Mutating a nanobody against Cas2

The target was the CRISPR-associated endoribonuclease Cas2 from Methanohalophilus sp. RSK.

Target sequence: MPSKYIVVAYDIENDRTRLQIADILQYYGLMRIQYSVFAGEVPSNKINELSSLLFGNSLAESDTITIFPLCKECQDKVITSEPLPQEIKHLSL

Starting nanobody, numbered sequentially along the chain: EVQLQASGGGLVQPGGSLRLSCAASGITVSDYYMSWYRQAPGKQREVVATIGIDGPTYYQDSVEGRFTISRDMAKNTVYLQMNSLKPEDTAVYFCNAFRFGGGPEDYWGQGTQVTVSS

Structure prediction before any mutation:
């Protein structure tokens, strides 16, 4: 199944909405890399489902949610103090 | 037990309209992300529209402007108003309820067939 690597960044004032967004992102297998930034691989056919849930929340005028797709070449060029999460799925234990 | 009963499908000509209904029991629709999905033969199921817990809506690009998702709290029912129907809208349409409470809750209804043909 083809997958895409994405980074999701958000700035959400309401605490309940912010927790809901984080729970959804974790459910889709993304890992938190900063307080309001998640990254990871998502199956291509699940990205629209994820978007529908993220954008199905009430957002204040100052709130934002952004999804950044990263091609494989772009992933290799990311400049970071910590490696991006590359592990996806089926590590037992 | 949670049940989602989808209805309102049928055969229509291109340019026509239908309204799908999803009557819920065992849950309150405003506590969930409520979505309509569709699946044409041989294709993957795809989300068409979602109405979130607090009421914001999301639409697939191909239906935006033609379809409207709504809900009636008194009837505990979600609707999909489908206008300007096209042959490519032909599919089985499914109602879905999702939330992440103490864990994921993901409920599916039986489908209702929509056929758009001349």
């Amino acid at each position: 199944m083809p997958s895409k690597y994405i980074v999701v960044a958000y700035d959400i004032e309401n605490d309940r909405t912010r927790l809901q967004i984080a729970d959804i992102l974790q459910y889709y297998g993304l890992m938190r890399i900063q307080y309001s930034v998640f990254a990871g691989e998502v199956p291509s056919n699940k990205i629209n489902e994820l978007s529908s849930l993220l954008f199905g929340n009430s957002l204040a005028e100052s709130d934002t949610i952004t999804i950044f797709p990263l091609c494989k070449e772009c992933q290799d060029k990311v400049i970071t103090s910590e490696p991006l999460p590359q592990e996806i799925k089926h590590l037992s234990l | 037990e949670v049940q989602l009963q989808a209805s309102g499908g049928g055969l229509v000509q291109p340019g026509g309209s239908l309204r799908l209904s999803c009557a819920a029991s065992g849950i309150t629709v405003s506590d969930y992300y409520m979505s309509w999905y569709r699946q044409a033969p041989g294709k993957q199921r795809e989300v068409v529209a979602t109405i979130g817990i607090d009421g914001p809506t999301y639409y697939q690009d191909s239906v935006e402007g033609r379809f409207t998702i709504s809900r009636d709290m008194a009837k505990n029912t979600v609707y999909l108003q489908m206008n300007s129907l096209k042959p490519e809208d032909t599919a089985v349409y499914f109602c879905n309820a999702f939330r992440f409470g103490g864990g994921p809750e993901d409920y599916w209804g039986q489908g209702t067939q929509v056929t758009v043909s001349s």

All structures and outcomes described here are a model's predictions, and none was checked by experiment.

The first round tried P56A+Y58S in CDR2, and the model found the nanobody less likely to bind. In the parent, here the starting design, Pro56 lay against the target's Gly56, Asn57 and Ser58, while Tyr58 covered the target's Ser51, Ser52 and Phe55. The smaller side chains may have given up that packing, but the mutant could not be placed reliably, and neither mutation could be blamed alone.

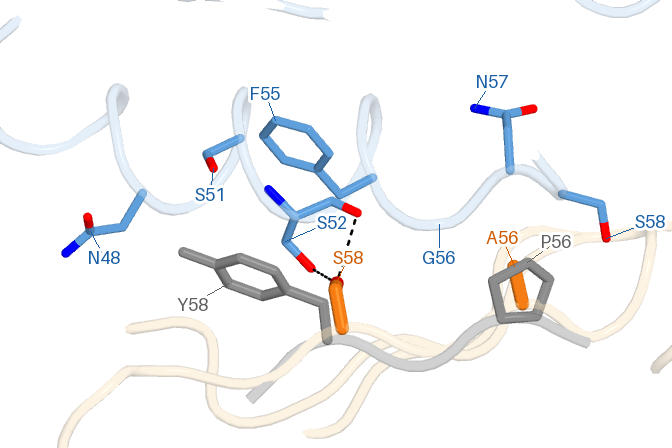
P56A+Y58S near target Ser52, Phe55 and Asn57, with old side chains in gray, new ones in orange and target residues in blue. In every panel, a dashed line is a polar contact in that particular model; the text counts only contacts that most of the models share.

F100D, in CDR3, also lowered the predicted chance of binding. Phe100 had rested on the target's Asp23 and Tyr27. No dependable pose emerged for the mutant, but aspartate would remove an aromatic surface and bring a negative charge near that of Asp23, a plausible double penalty.

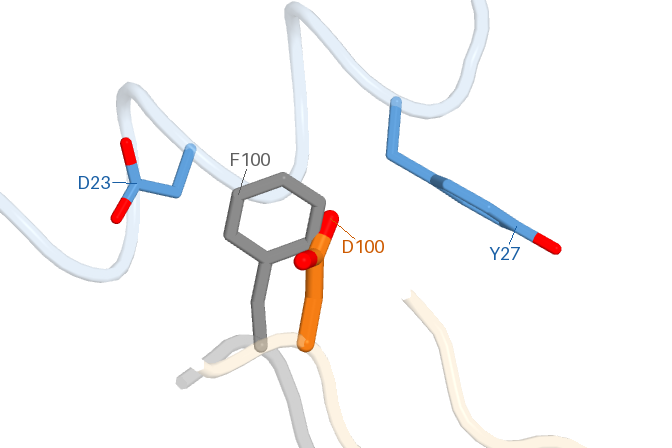
F100D beside target Asp23 and Tyr27.

With D54Y+Y58R, the design was far less likely to bind, by the model. The pair replaced the aspartate touching target Ser58 with a bulky ring, and the tyrosine on the target's helix with a long, charged chain. The resulting complex was too uncertain to show which mattered more.

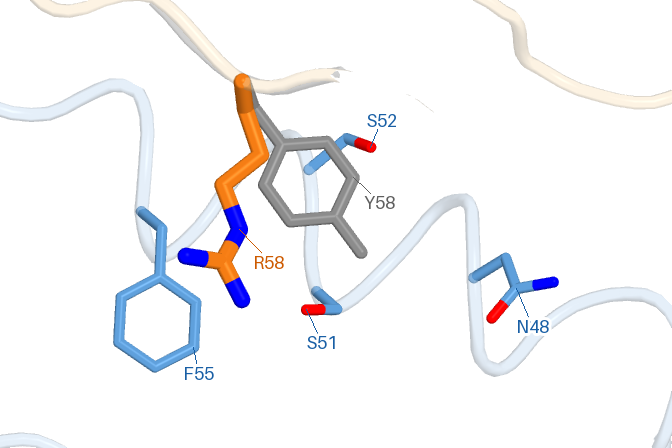
Y58R with target Asn48, Ser51, Ser52 and Phe55.

Y58N alone made binding more likely in the model and gave a new parent. Asn58 lost the tyrosine's contact with target Ser51, but stayed against target Ser52 and Phe55 and hydrogen-bonded to the backbone of both. A short amide can both donate and accept hydrogen bonds, which probably suited the exposed backbone near the end of this helix.

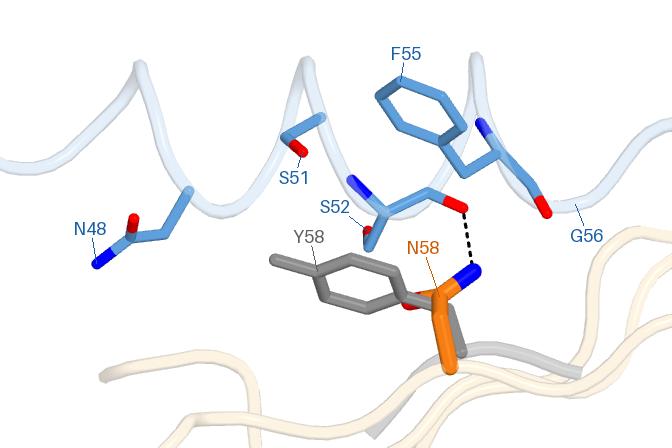
Y58N with target Ser51, Ser52 and Phe55.

Next came P104Y in CDR3, which the model judged less likely to bind than the new parent. Tyrosine touched target Tyr27 as proline had. Elsewhere, binder Phe100 gained target Ile24, but binder Tyr33 lost its packing against target Gln20 and Ile24, and binder Val47 left target Glu49. The larger ring may have shifted the interface at its neighbours' expense.

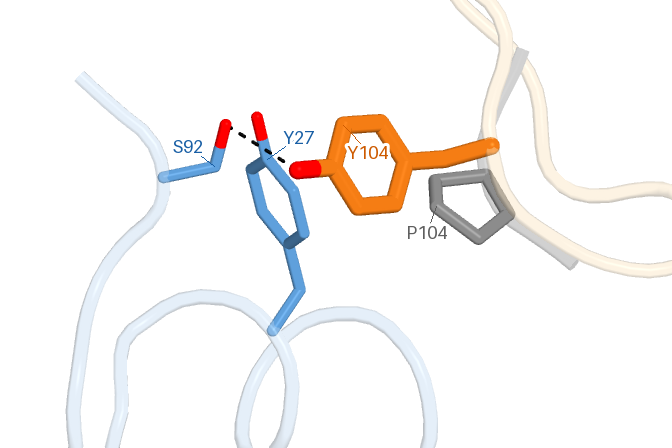
P104Y with target Tyr27 and Ser92.

D54Q+P104V left the nanobody far less likely to bind, according to the model. In the parent, Asp54 met target Ser58 and Pro104 met target Tyr27. With no trustworthy placement of the mutant, the contacts offered no explanation.

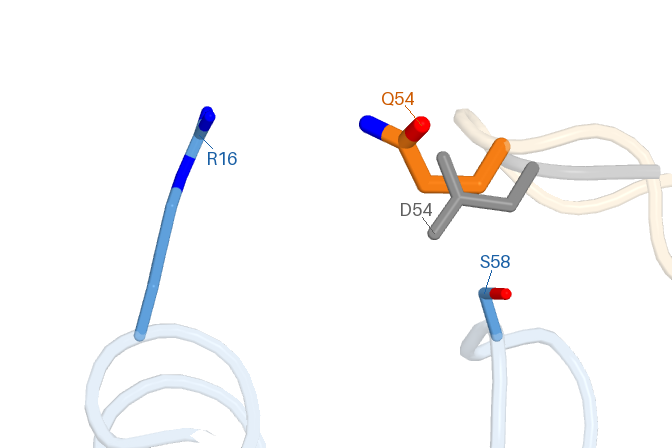
D54Q with target Arg16 and Ser58.

The predicted likelihood of binding also fell sharply with I51M+D54Q. Neither isoleucine nor methionine at binder position 51 made lasting contact with the target, while Gln54 kept touching target Ser58 and added a hydrogen bond to it. These contacts did not account for the loss, a reminder that an extra hydrogen bond need not mean a better design.

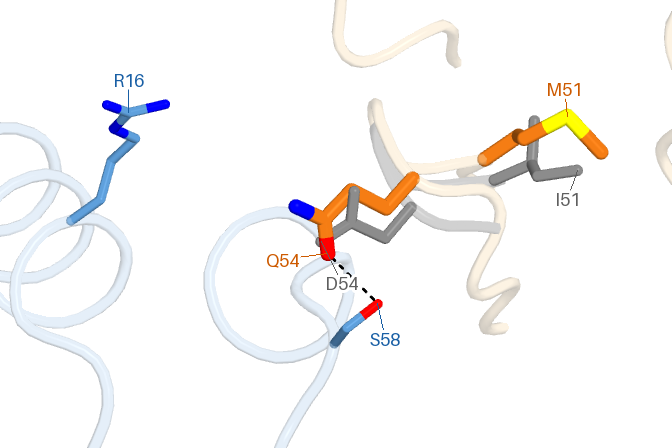
I51M+D54Q with target Arg16 and Ser58.

F98I+P104V was more likely to bind, by the model, and both mutations joined Y58N in the parent. Ile98 and Val104 each remained against target Tyr27. Position 98 gave up target Leu53, while binder Phe100 now reached both Leu53 and Ile24 of the target; binder Tyr33 stopped packing against target Gln20. Removing one ring may have let the other settle into this hydrophobic patch, although neither mutation was tested alone.

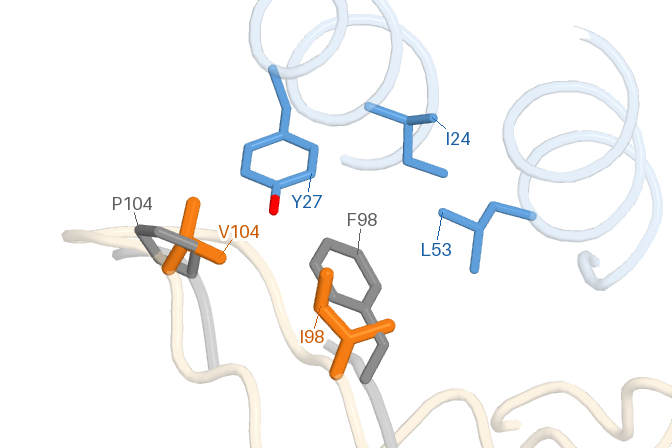
F98I+P104V with target Ile24, Tyr27 and Leu53.

P56G raised the modelled chance of binding further and was carried forward. The proline's packing gave way to a hydrogen bond from the new glycine's backbone to target Ser58. Binder Gly52 formed a backbone-to-backbone hydrogen bond with target Gly56, binder Asp54 reached target Asn57, and binder Tyr33 regained target Gln20. In exchange, the binder's Tyr33, Gln44 and Val47 lost the target's Gly56, Asn45 and Glu49, respectively. Glycine is flexible and has the backbone NH that proline lacks, which probably let CDR2 fit the target's loop more closely.

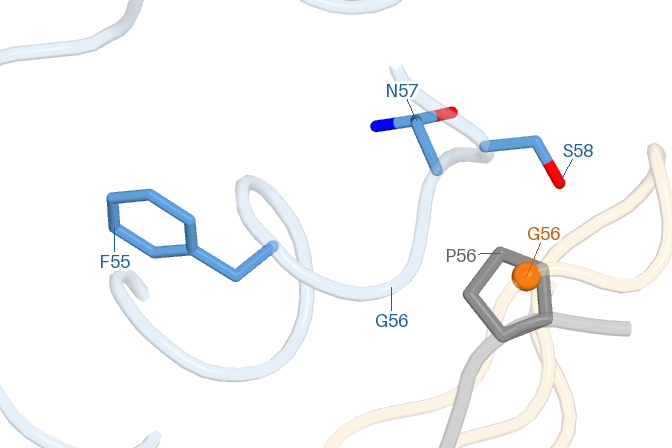
P56G beside target Phe55, Gly56, Asn57 and Ser58.

The following round, T50H+N58Y, produced a design the model considered far less likely to bind. Thr50 had packed against and hydrogen-bonded to target Ser52; histidine bonded to that residue's backbone and spread onto target Leu53 and Gly56. The restored Tyr58 touched target Ser52 but not Phe55. New hydrogen bonds elsewhere, to target Gln20 and Ser58, did not compensate. Two larger side chains may have crowded this helix.

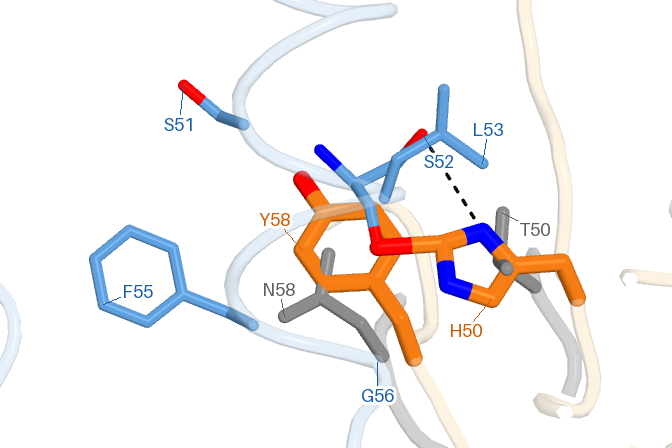
T50H+N58Y with target Ser52, Leu53, Phe55 and Gly56.

I53L left the predicted chance of binding essentially unchanged, so the parent kept Ile53. Isoleucine only grazed target Gln20, and leucine brushed target Arg16 and Gln20. A conservative swap at the rim apparently had little to gain or lose.

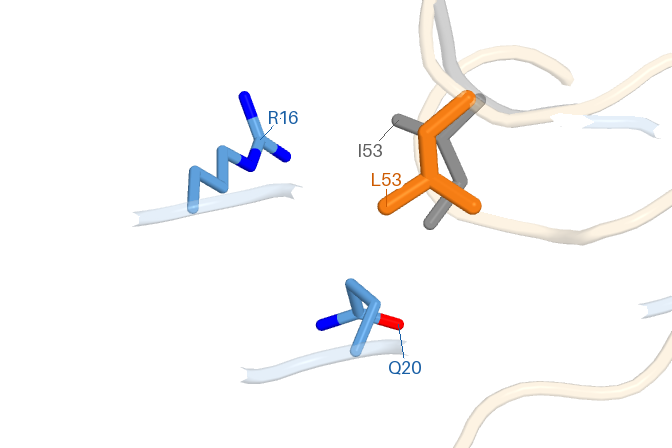
I53L near target Arg16 and Gln20.

By the model, F100Y made the nanobody far less likely to bind. Tyr100 kept the phenylalanine's contacts with target Ile24, Tyr27 and Leu53 but lost target Asp23, and binder Ile98 came away from Tyr27. The only addition was a hydroxyl, which suggested that this hydrophobic site had little room for a polar tip on the ring.

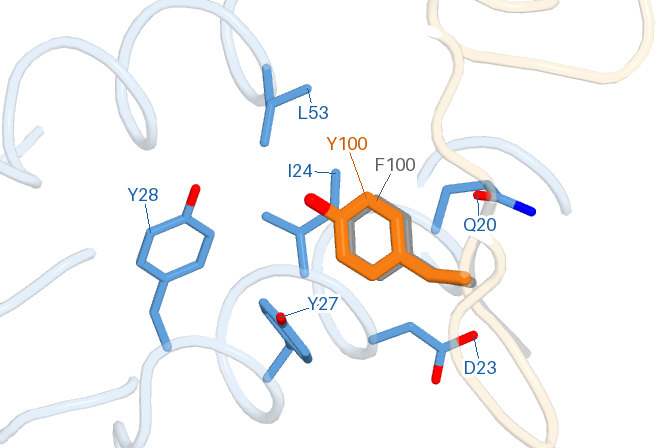
F100Y among target Asp23, Ile24, Tyr27 and Leu53.

V104T was about as likely to bind as the parent in the model, and was not adopted. Threonine has nearly the shape of valine and lay against target Tyr27 as valine did. Here a hydroxyl seemed to be tolerated.

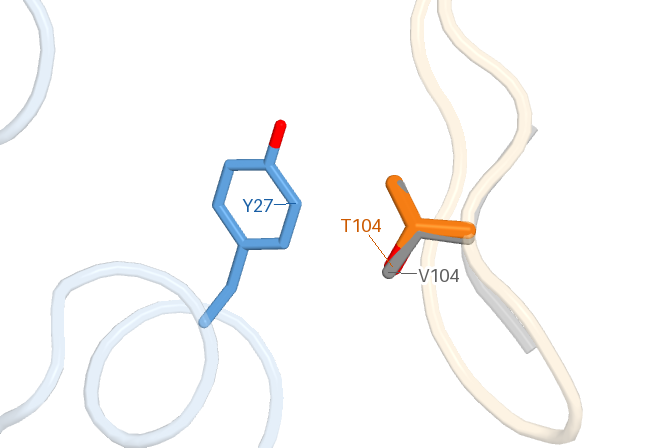
V104T beside target Tyr27.

D54Y, this time alone, made predicted binding less likely. Asp54 had packed against target Asn57 and Ser58, with hydrogen bonds to Ser58 that included its backbone. Tyr54 lay against target Arg16 instead and held Ser58 only through its own backbone. Although binder Tyr33 gained a hydrogen bond to target Gln20, the short carboxylate appeared to suit the loop better.

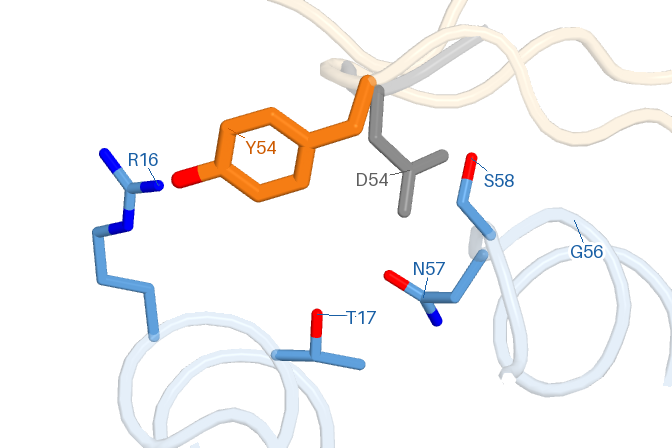
D54Y with target Arg16, Asn57 and Ser58.

The model rated G52N+T57Q far less likely to bind. Asn52 still hydrogen-bonded to the backbone of target Gly56, but the glycine's backbone-to-backbone link was gone, and Gln57 lost the threonine's faint contact with target Phe55 and Gly56. Contacts appeared with target Asn45, Glu49 and Asp23, while binder Tyr33 lost target Gln20 and Ile24 and binder Thr50 stopped packing against target Ser52. This pattern suggested that the nanobody had tilted away from its central contacts.

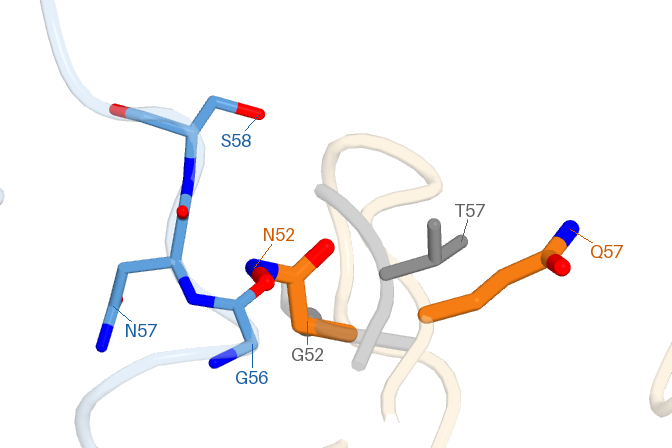
G52N+T57Q with target Gly56, Asn57 and Ser58.

After G56R+N58Q, binding was again far less likely in the model, which found no convincing arrangement of the complex. Arginine put a long side chain where glycine had approached target Ser58, and glutamine lengthened the amide beside target Ser52 and Phe55. Either could have spoiled the close fit.

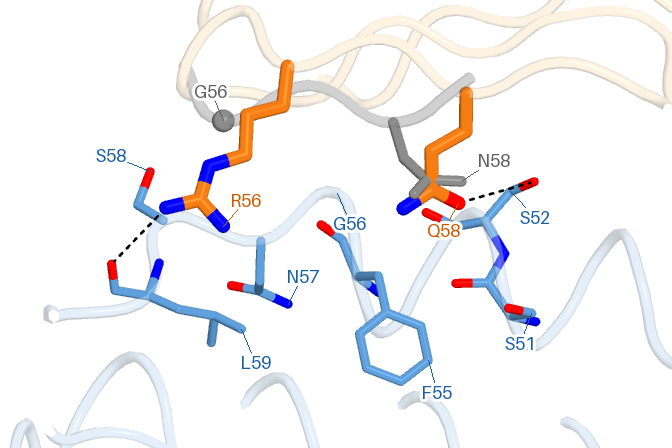
G56R+N58Q with target Ser52, Phe55, Asn57 and Ser58.

T57Q by itself made no real difference to the modelled likelihood of binding, and the parent stayed as it was. Both side chains merely skimmed target Phe55 and Gly56. This pointed to G52N as the probable cause of the earlier pair's large loss, perhaps because a side chain there held the two backbones apart.

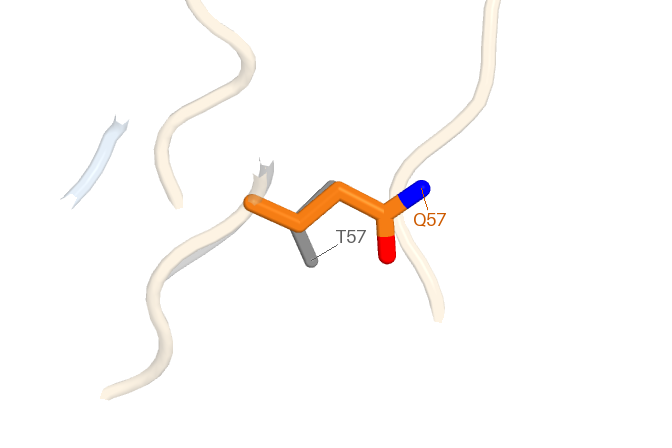
T57Q, with no target residue near enough to be drawn.

Y33F, in CDR1, was less likely to bind, by the model. Phenylalanine preserved the packing against target Gln20, Ile24, Leu53 and Asn57 but could not make the tyrosine's hydrogen bond to Asn57. That missing bond was the simplest explanation, and Tyr33 was retained.

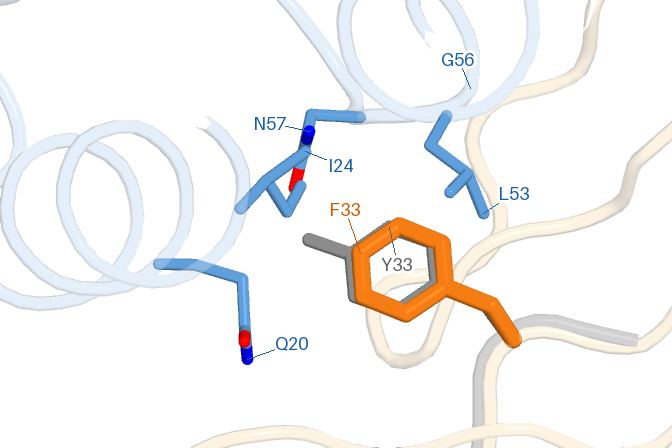
Y33F with target Gln20, Ile24, Leu53 and Asn57.

The best design overall carried P56G+Y58N+F98I+P104V. The model placed it confidently on Cas2 and found it far more likely to bind than the starting nanobody.

Final sequence: EVQLQASGGGLVQPGGSLRLSCAASGITVSDYYMSWYRQAPGKQREVVATIGIDGGTNYQDSVEGRFTISRDMAKNTVYLQMNSLKPEDTAVYFCNAIRFGGGVEDYWGQGTQVTVSS

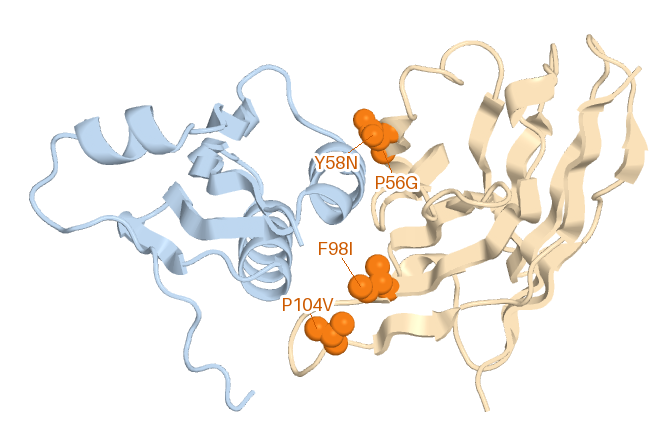
The whole final complex, with Cas2 in pale blue, the nanobody in pale orange and the side chains that differ from the start as orange spheres.

The predictions favored a binder that covered the target's hydrophobic Ile24, Tyr27 and Leu53. Binder Phe100 lay across all three and tolerated neither aspartate nor tyrosine. Compact, branched side chains at binder positions 98 and 104 worked together against Tyr27, with threonine acceptable at 104 and tyrosine disfavored. Binder Tyr33 supplied both a ring for packing and a hydroxyl for target Asn57.

Along the target's stretch from Ser52 to Ser58, the predictions favored small residues and close backbone contact: glycines at binder positions 52 and 56, Asp54 for target Ser58, Thr50 for target Ser52, and Asn58 against target Ser52 and Phe55, where its packing persisted though its early hydrogen bonds did not. The binder's framework Tyr37 and Val47 added contacts that were never tested by mutation, while its positions 53 and 57 accepted the swaps tried. The main thing to avoid was added bulk at the close-fitting CDR2 positions, though much of that evidence came from paired mutations.